The target is an AsnC family transcriptional regulator from Paracoccaceae, possibly just one domain of it, and the binder is a nanobody. The site takes in an exposed strand edge, a helix, and the loop that joins them.

Target sequence: MNCVFVQFRCTPGKTYEVATAIYDREIVSELFSTSGDWDLIAKIYIPSDADVGHYLSEKLFDIPDIVRTLTTMTFKAF

Starting nanobody: EVQLVESGGGLVQAGGSLRLSCAASGFKGEIDNMTWYRQAPGKEREWVAAIYSEGKIYYADSVKGRFTISRDNSKNTVYLQMNSLKPEDTAVYYCNVMYSITEHEWSRYWGQGTQVTVSS

Here is the predicted structure of the unmutated complex.
């Protein structure tokens, strides 16, 4: 399993609904609302042999109020 | 600049057919999926059908067996063939894409919509 962080920008006023939809996909280990340019951040474990882009696309991109995503790959925990 | 243009809407009798097109232009990066949504008056926008870059296709239960989504990658165009149309299919139909210049950041873009009206 590889760990990634995904930040989401949501349609204004829809952050709670998007968070609920993401949580119900049962792929996040942690999900938080955030301040600044992004509305949510998720910690997601992805199968080591999976294409990260396709995995996230198939799990999340049918949620219409996700406006933008940014995926941050990780390599080492300290 | 990114643009999505829907066409092919119109007025049709119940039981009839229409073919919608959505042409995408101004994209320099990768388009992951192309999706049709619709919105009837007074209702929330609902998902209809999607086609992914790897060829996987999904339909909403309400249109399965009547609608067919297809994609022409050479023209960055997605089509929705709508058969056996019913009055409840009356809506503005929108296409959208998830688009990225890089594999790490994706943005959703929407077209302006095309009206489909199915008379009884």
């Amino acid at each position: 399993m590889n760990c990634v962080f995904v930040q989401f920008r949501c349609t204004p006023g829809k952050t709670y609904e998007v968070a609920t939809a993401i949580y119900d996909r049962e792929i996040v280990s942690e999900l938080f609302s955030t301040s600044g340019d992004w509305d949510l951040i998720a910690k997601i474990y992805i199968p080591s042999d999976a294409d990260v882009g396709h995995y996230l696309s198939e799990k999340l991109f049918d949620i219409p109020d996700i406006v933008r995503t940014l995926t941050t790959m990780t390599f080492k925990a300290f | 600049e990114v643009q999505l243009v829907e066409s092919g809407g119109g007025l049709v009798q119940a039981g009839g057919s229409l073919r919608l097109s959505c042409a995408a232009s101004g994209f320099k990066g990768e388009i992951d999926n192309m999706t049709w949504y619709r919105q009837a008056p007074g209702k929330e926008r609902e998902w209809v059908a999607a086609i992914y870059s790897e060829g996987k296709i999904y339909y909403a239960d309400s249109v399965k067996g009547r609608f067919t989504i297809s994609r022409d990658n050479s023209k960055n165009t997605v089509y929705l063939q709508m058969n056996s149309l019913k009055p409840e299919d009356t809506a503005v139909y929108y296409c959208n894409v998830m688009y990225s210049i890089t594999e790490h950041e994706w943005s959703r873009y929407w077209g302006q919509g095309t009206q489909v009206t199915v008379s009884s």

Nothing here has been assayed; every structure and every effect on binding is a model's prediction. Numbering runs sequentially along each chain, not by an antibody scheme.

At the start, the binder's CDR3 pairs with the target strand at V67, T69 and T71, while CDR2 meets the target helix at S57 and E58. All substitutions are in the binder, and each mutant is built on and compared with the baseline, the best design so far.

As far as predicted binding goes, R108→H in CDR3 is highly beneficial. The arginine hydrogen-bonds to the backbone of target F61, I63, P64 and I66. Histidine gives those up but keeps the backbone pairing with V67, packs against F61 and I66 through T69, and hydrogen-bonds to T69. A compact polar ring seems to suit this spot, though the pose also shifts: binder W47 reaches target H54, and binder K56 loses its salt bridge to target E58. This mutant becomes the baseline.

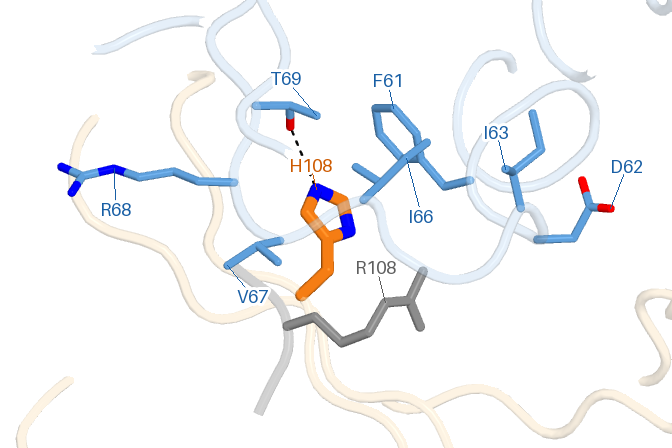
R108→H beside target F61, I66 and V67–T69, with the old side chain gray, the new one orange and target residues blue. Each close-up shows one of several predicted models, with close polar atoms joined by dashes; the text follows the consensus of the predictions, so the two can differ.

Where E105→L is made, predicted affinity falls sharply. The CDR3 glutamate forms a salt bridge with target R68 and rests against L70, whereas the mutant cannot be docked reliably. Leucine could supply the packing but not the charge, so the lost ion pair is the likely cause.

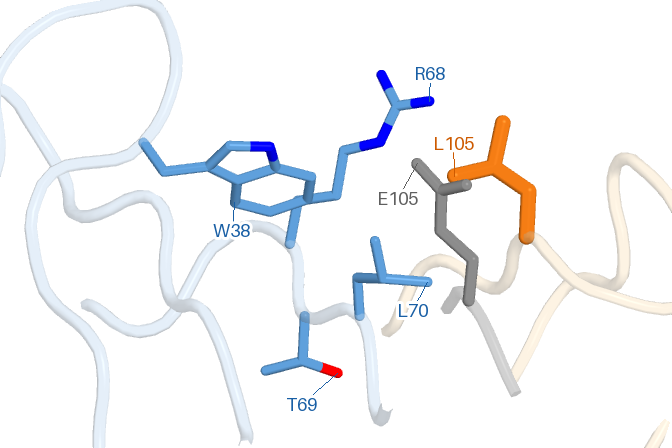
E105→L, overlaid on the baseline pose, near target W38, R68 and L70.

If you make Y58→I, E105→M and S107→R together, modelled binding goes far down, with no dependable pose. The binder gives up a CDR2 ring against target H54 and the salt bridge to R68, and puts a positive charge at position 107, which grazes that same arginine. Any of these could hurt.

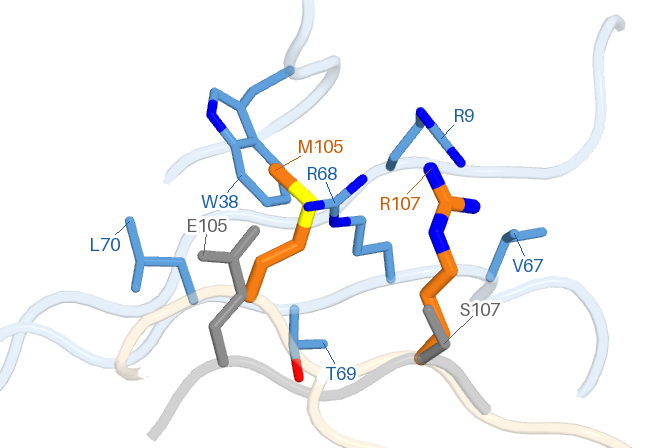
E105→M and S107→R, overlaid on the baseline pose, near target V67, R68 and L70.

The binder with Y52→D, Y58→S and E105→H is predicted to be a much weaker hit than the baseline. Both CDR2 tyrosines lie against target H54, and Y52 also hydrogen-bonds to it. With those rings and the acid at 105 gone at once, no convincing complex emerges, and the blame cannot be divided.

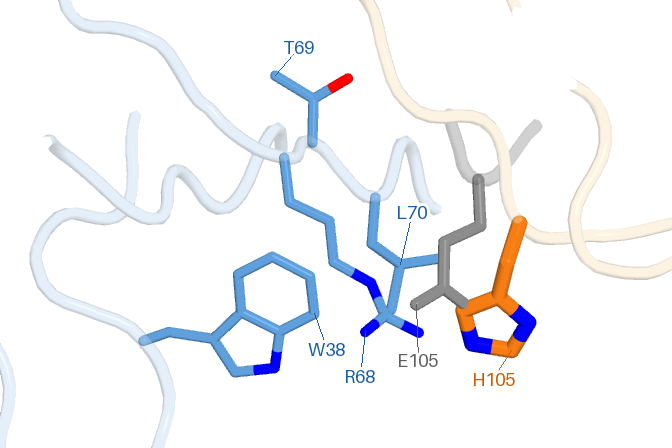
E105→H, overlaid on the baseline pose, near target W38, R68 and L70.

For predicted binding, H108→M is strongly detrimental. Methionine still touches target F61, R68 and T69, but its backbone pairs with T69 instead of V67, and binder H104 moves from target T71 to M73. The strand pairing has slid by two residues, which suggests that histidine's shape and side-chain hydrogen bond help set the register.

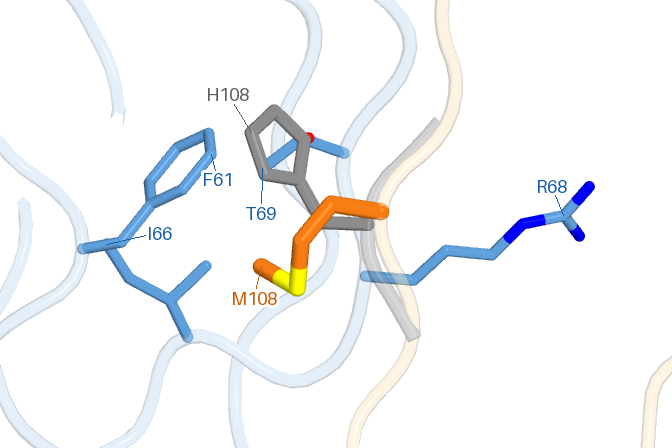
H108→M near target F61, I66, R68 and T69, with the old binder overlaid on the new pose.

With T35→I, S107→T and H108→Y, computed affinity drops steeply and the docking becomes uncertain. Binder T35 and S107 only brush the target, while H108 is closely surrounded by it. Tyrosine may be too large there, but this mutant does not isolate that change.

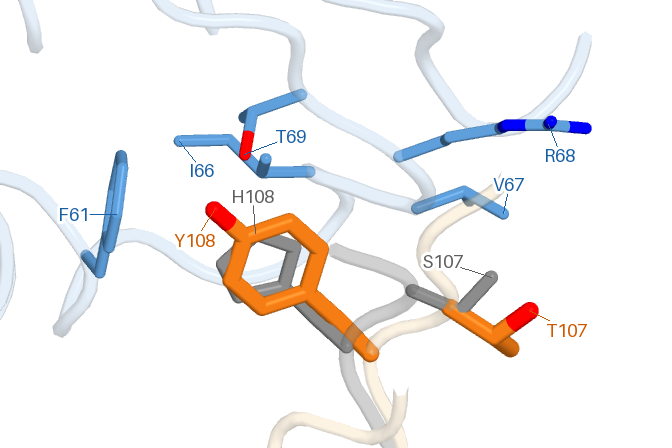
H108→Y and S107→T, overlaid on the baseline pose, near target F61 and I66–T69.

Make T35→A alone, in CDR1, and predicted binding goes down a long way. The threonine only skims target S57, and alanine makes no lasting contact, so direct contacts explain little. Elsewhere, binder Y37 and H104 lose hydrogen bonds to target S57 and T71, and binder I101 leaves target R68. Perhaps T35 supports the binding face from within.

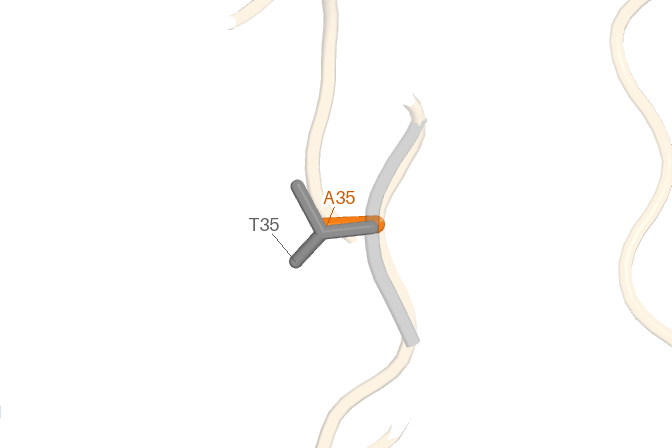
T35→A, with the old binder overlaid on the new pose and no target residue close enough to draw.

The binder with I101→Q is a weaker predicted hit than the baseline. This CDR3 isoleucine leans on target R68, which glutamine hardly reaches. An arginine has a greasy stem as well as a charged tip, and a hydrophobic neighbor probably covers it better.

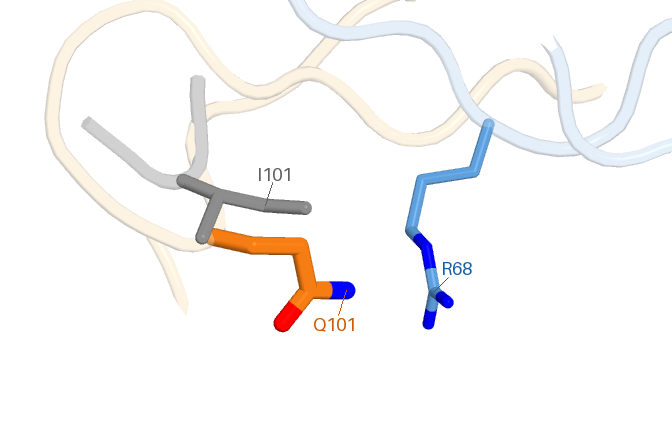
I101→Q beside target R68.

As for Y58→F, H104→Y and E105→G, the combination is very detrimental to modelled binding. It removes a hydroxyl from the ring against target H54, enlarges the residue paired with target T71, and deletes the acid facing R68. No reliable pose remains. The lost acid is a suspect, but not the only one.

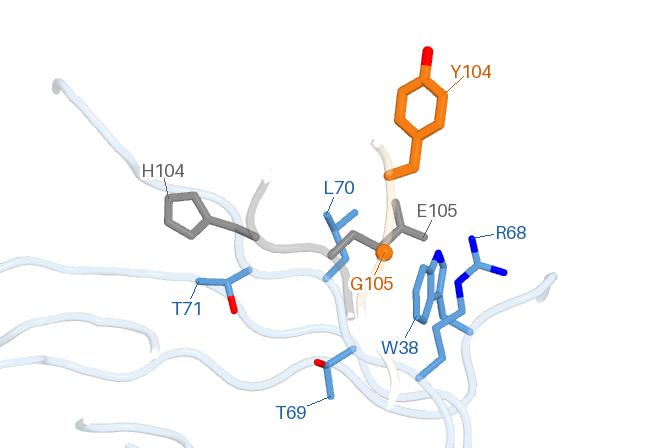
H104→Y and E105→G, overlaid on the baseline pose, near target R68, L70 and T71.

Where Y58→H is made, expected affinity plunges. The tyrosine's contact with target H54 gives way to a complex that cannot be placed with confidence. Aromaticity alone is apparently not enough, and the larger tyrosine may cover H54 better.

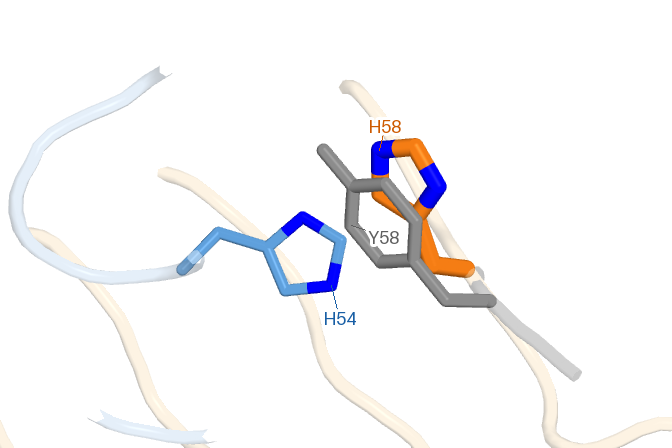
Y58→H beside target H54.

If you make Y52→H, predicted binding goes down heavily, again without a settled pose. Tyrosine both packs against target H54 and hydrogen-bonds to it, and the shorter histidine probably cannot do both from the same backbone position.

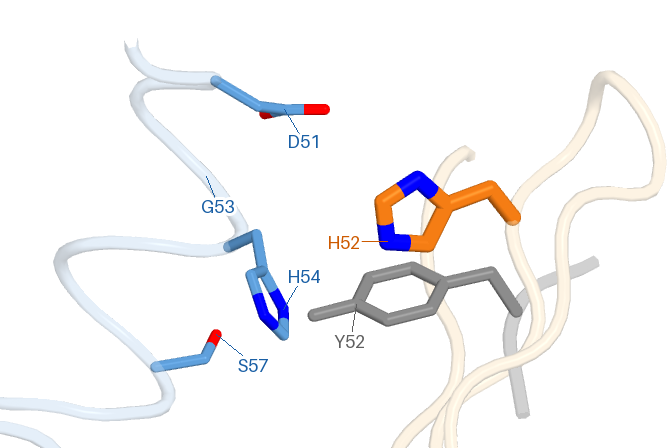
Y52→H near target D51, G53, H54 and S57.

The binder with M98→S comes out as a far weaker predicted hit. The CDR3 methionine lies against target F61, while serine makes no persistent contact, and binder W106 also comes away from target F61 and G53. A new salt bridge from binder K56 to target D51 does not compensate, suggesting that hydrophobic cover over F61 matters more.

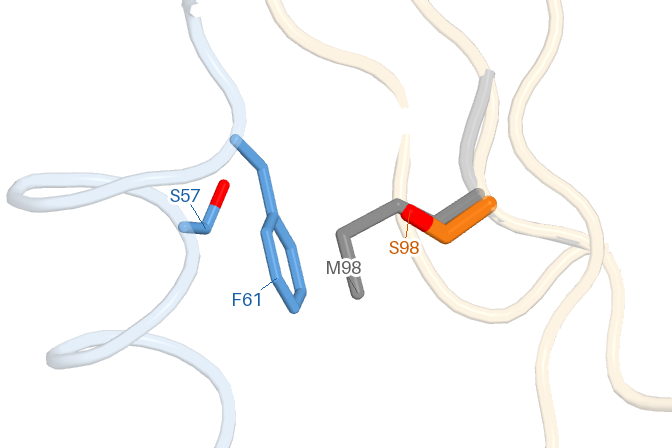
M98→S near target S57 and F61.

Taken together, H104→T, E105→W and W106→Y are severely detrimental in the prediction. Binder positions 104 and 106 pair through their backbones with target T71 and T69, flanking the salt bridge to R68. The mutant finds no trustworthy pose, and once more the loss of E105 is mixed with other changes.

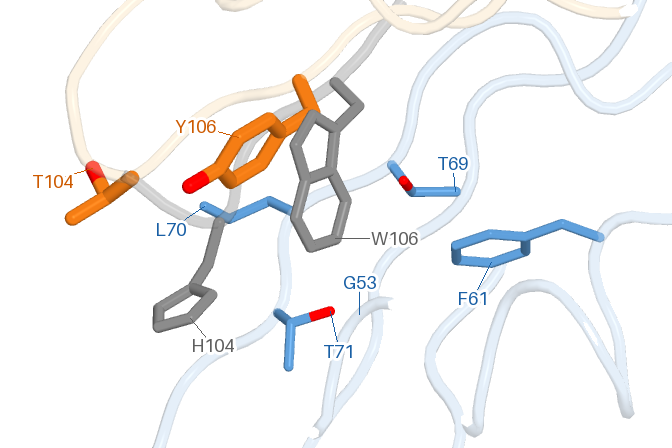
W106→Y and H104→T, overlaid on the baseline pose, near target F61, T69 and T71.

With Y58→E, modelled affinity slips. The packing on target H54 disappears, and the new glutamate sits near the target's own E58, where the charges should repel. Binder E54 picks up a hydrogen bond to target H54, but binder W47 loses contact with it. Why this costs less than histidine at the same position is not evident from the contacts.

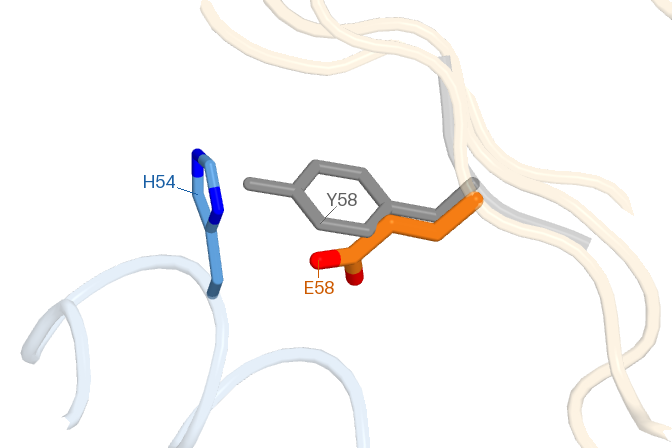
Y58→E beside target H54.

Make H104→G, W106→Y and S107→D, and predicted binding goes up. Binder positions 104 and 106 keep their backbone bonds to target T71 and T69, although their side-chain packing on T71, G53 and F61 is lost. Aspartate at 107 turns a glancing contact with target R68 into a salt bridge, while binder E105 now packs along R68 and binder W110 against target P64. The new ion pair is a plausible source of the gain, but no substitution can be credited alone. All three are carried into the new baseline.

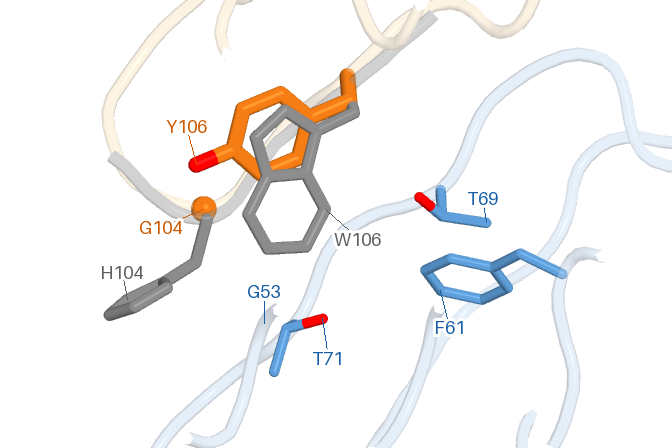
W106→Y and H104→G near target G53, F61, T69 and T71.

The binder with K28→T is predicted to be a comparable hit to the baseline. Neither residue at this CDR1 position engages the target consistently, which fits the outcome, and the lysine stays.

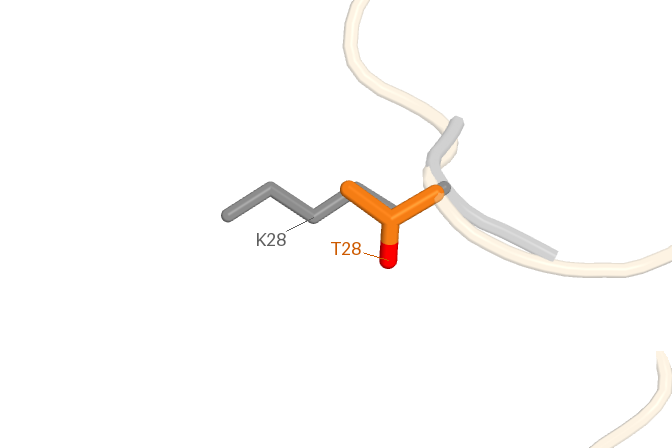
K28→T, with no target residue close enough to draw.

For computed binding, I101→F, G104→D and Y106→I are highly detrimental. They change the residue lying on target R68 and both residues paired with T71 and T69, and the pose is no longer well defined. Backbone bonds evidently do not guarantee that any side chains will do, though the culprit is unresolved.

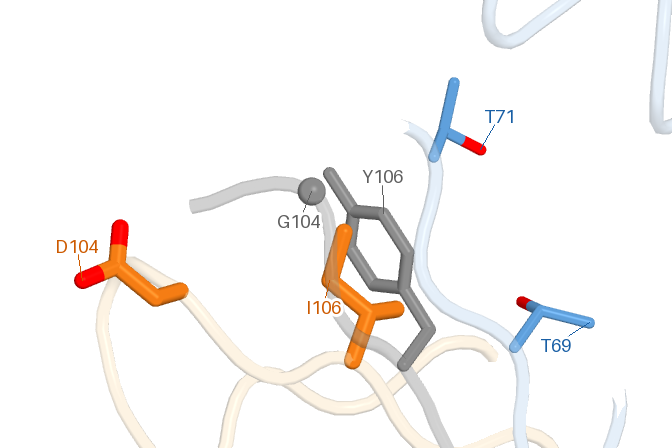
Y106→I and G104→D, overlaid on the baseline pose, near target T69 and T71.

The best design overall carries H104→G, W106→Y, S107→D and R108→H. It is predicted to bind far better than the starting nanobody, with a confidently modelled interface.

Final nanobody: EVQLVESGGGLVQAGGSLRLSCAASGFKGEIDNMTWYRQAPGKEREWVAAIYSEGKIYYADSVKGRFTISRDNSKNTVYLQMNSLKPEDTAVYYCNVMYSITEGEYDHYWGQGTQVTVSS

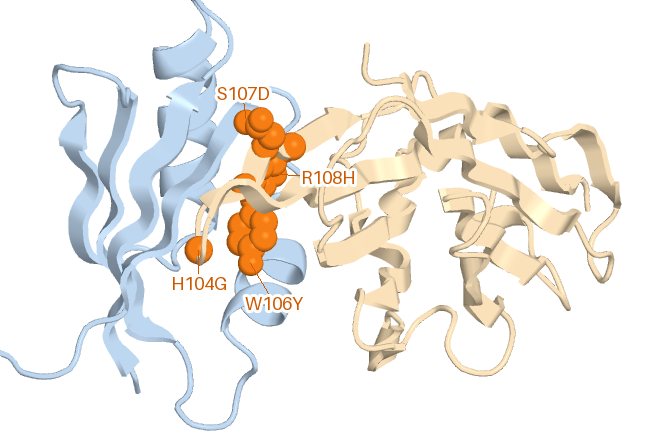
The final complex, with the target pale blue, the binder pale orange and side chains that differ from the start as orange spheres.

On this target, the predictions favor a CDR3 that pairs in register with the strand, binder positions 104, 106 and 108 meeting target T71, T69 and V67. Histidine is preferred at 108, where it packs against target F61 and hydrogen-bonds to T69, while glycine and tyrosine serve at 104 and 106. Target R68 is best met by acidic E105 and D107, with hydrophobic I101 alongside. Target F61 favors the long nonpolar side chain of binder M98, and target H54 favors tyrosines at binder 52 and 58, backed by framework W47.

The predictions argue against removing the acid at binder 105, putting methionine at 108, making 98 or 101 polar, replacing either CDR2 tyrosine with histidine, or placing an acid at 58, close to target E58. They also favor keeping binder T35, despite how little of the target it touches.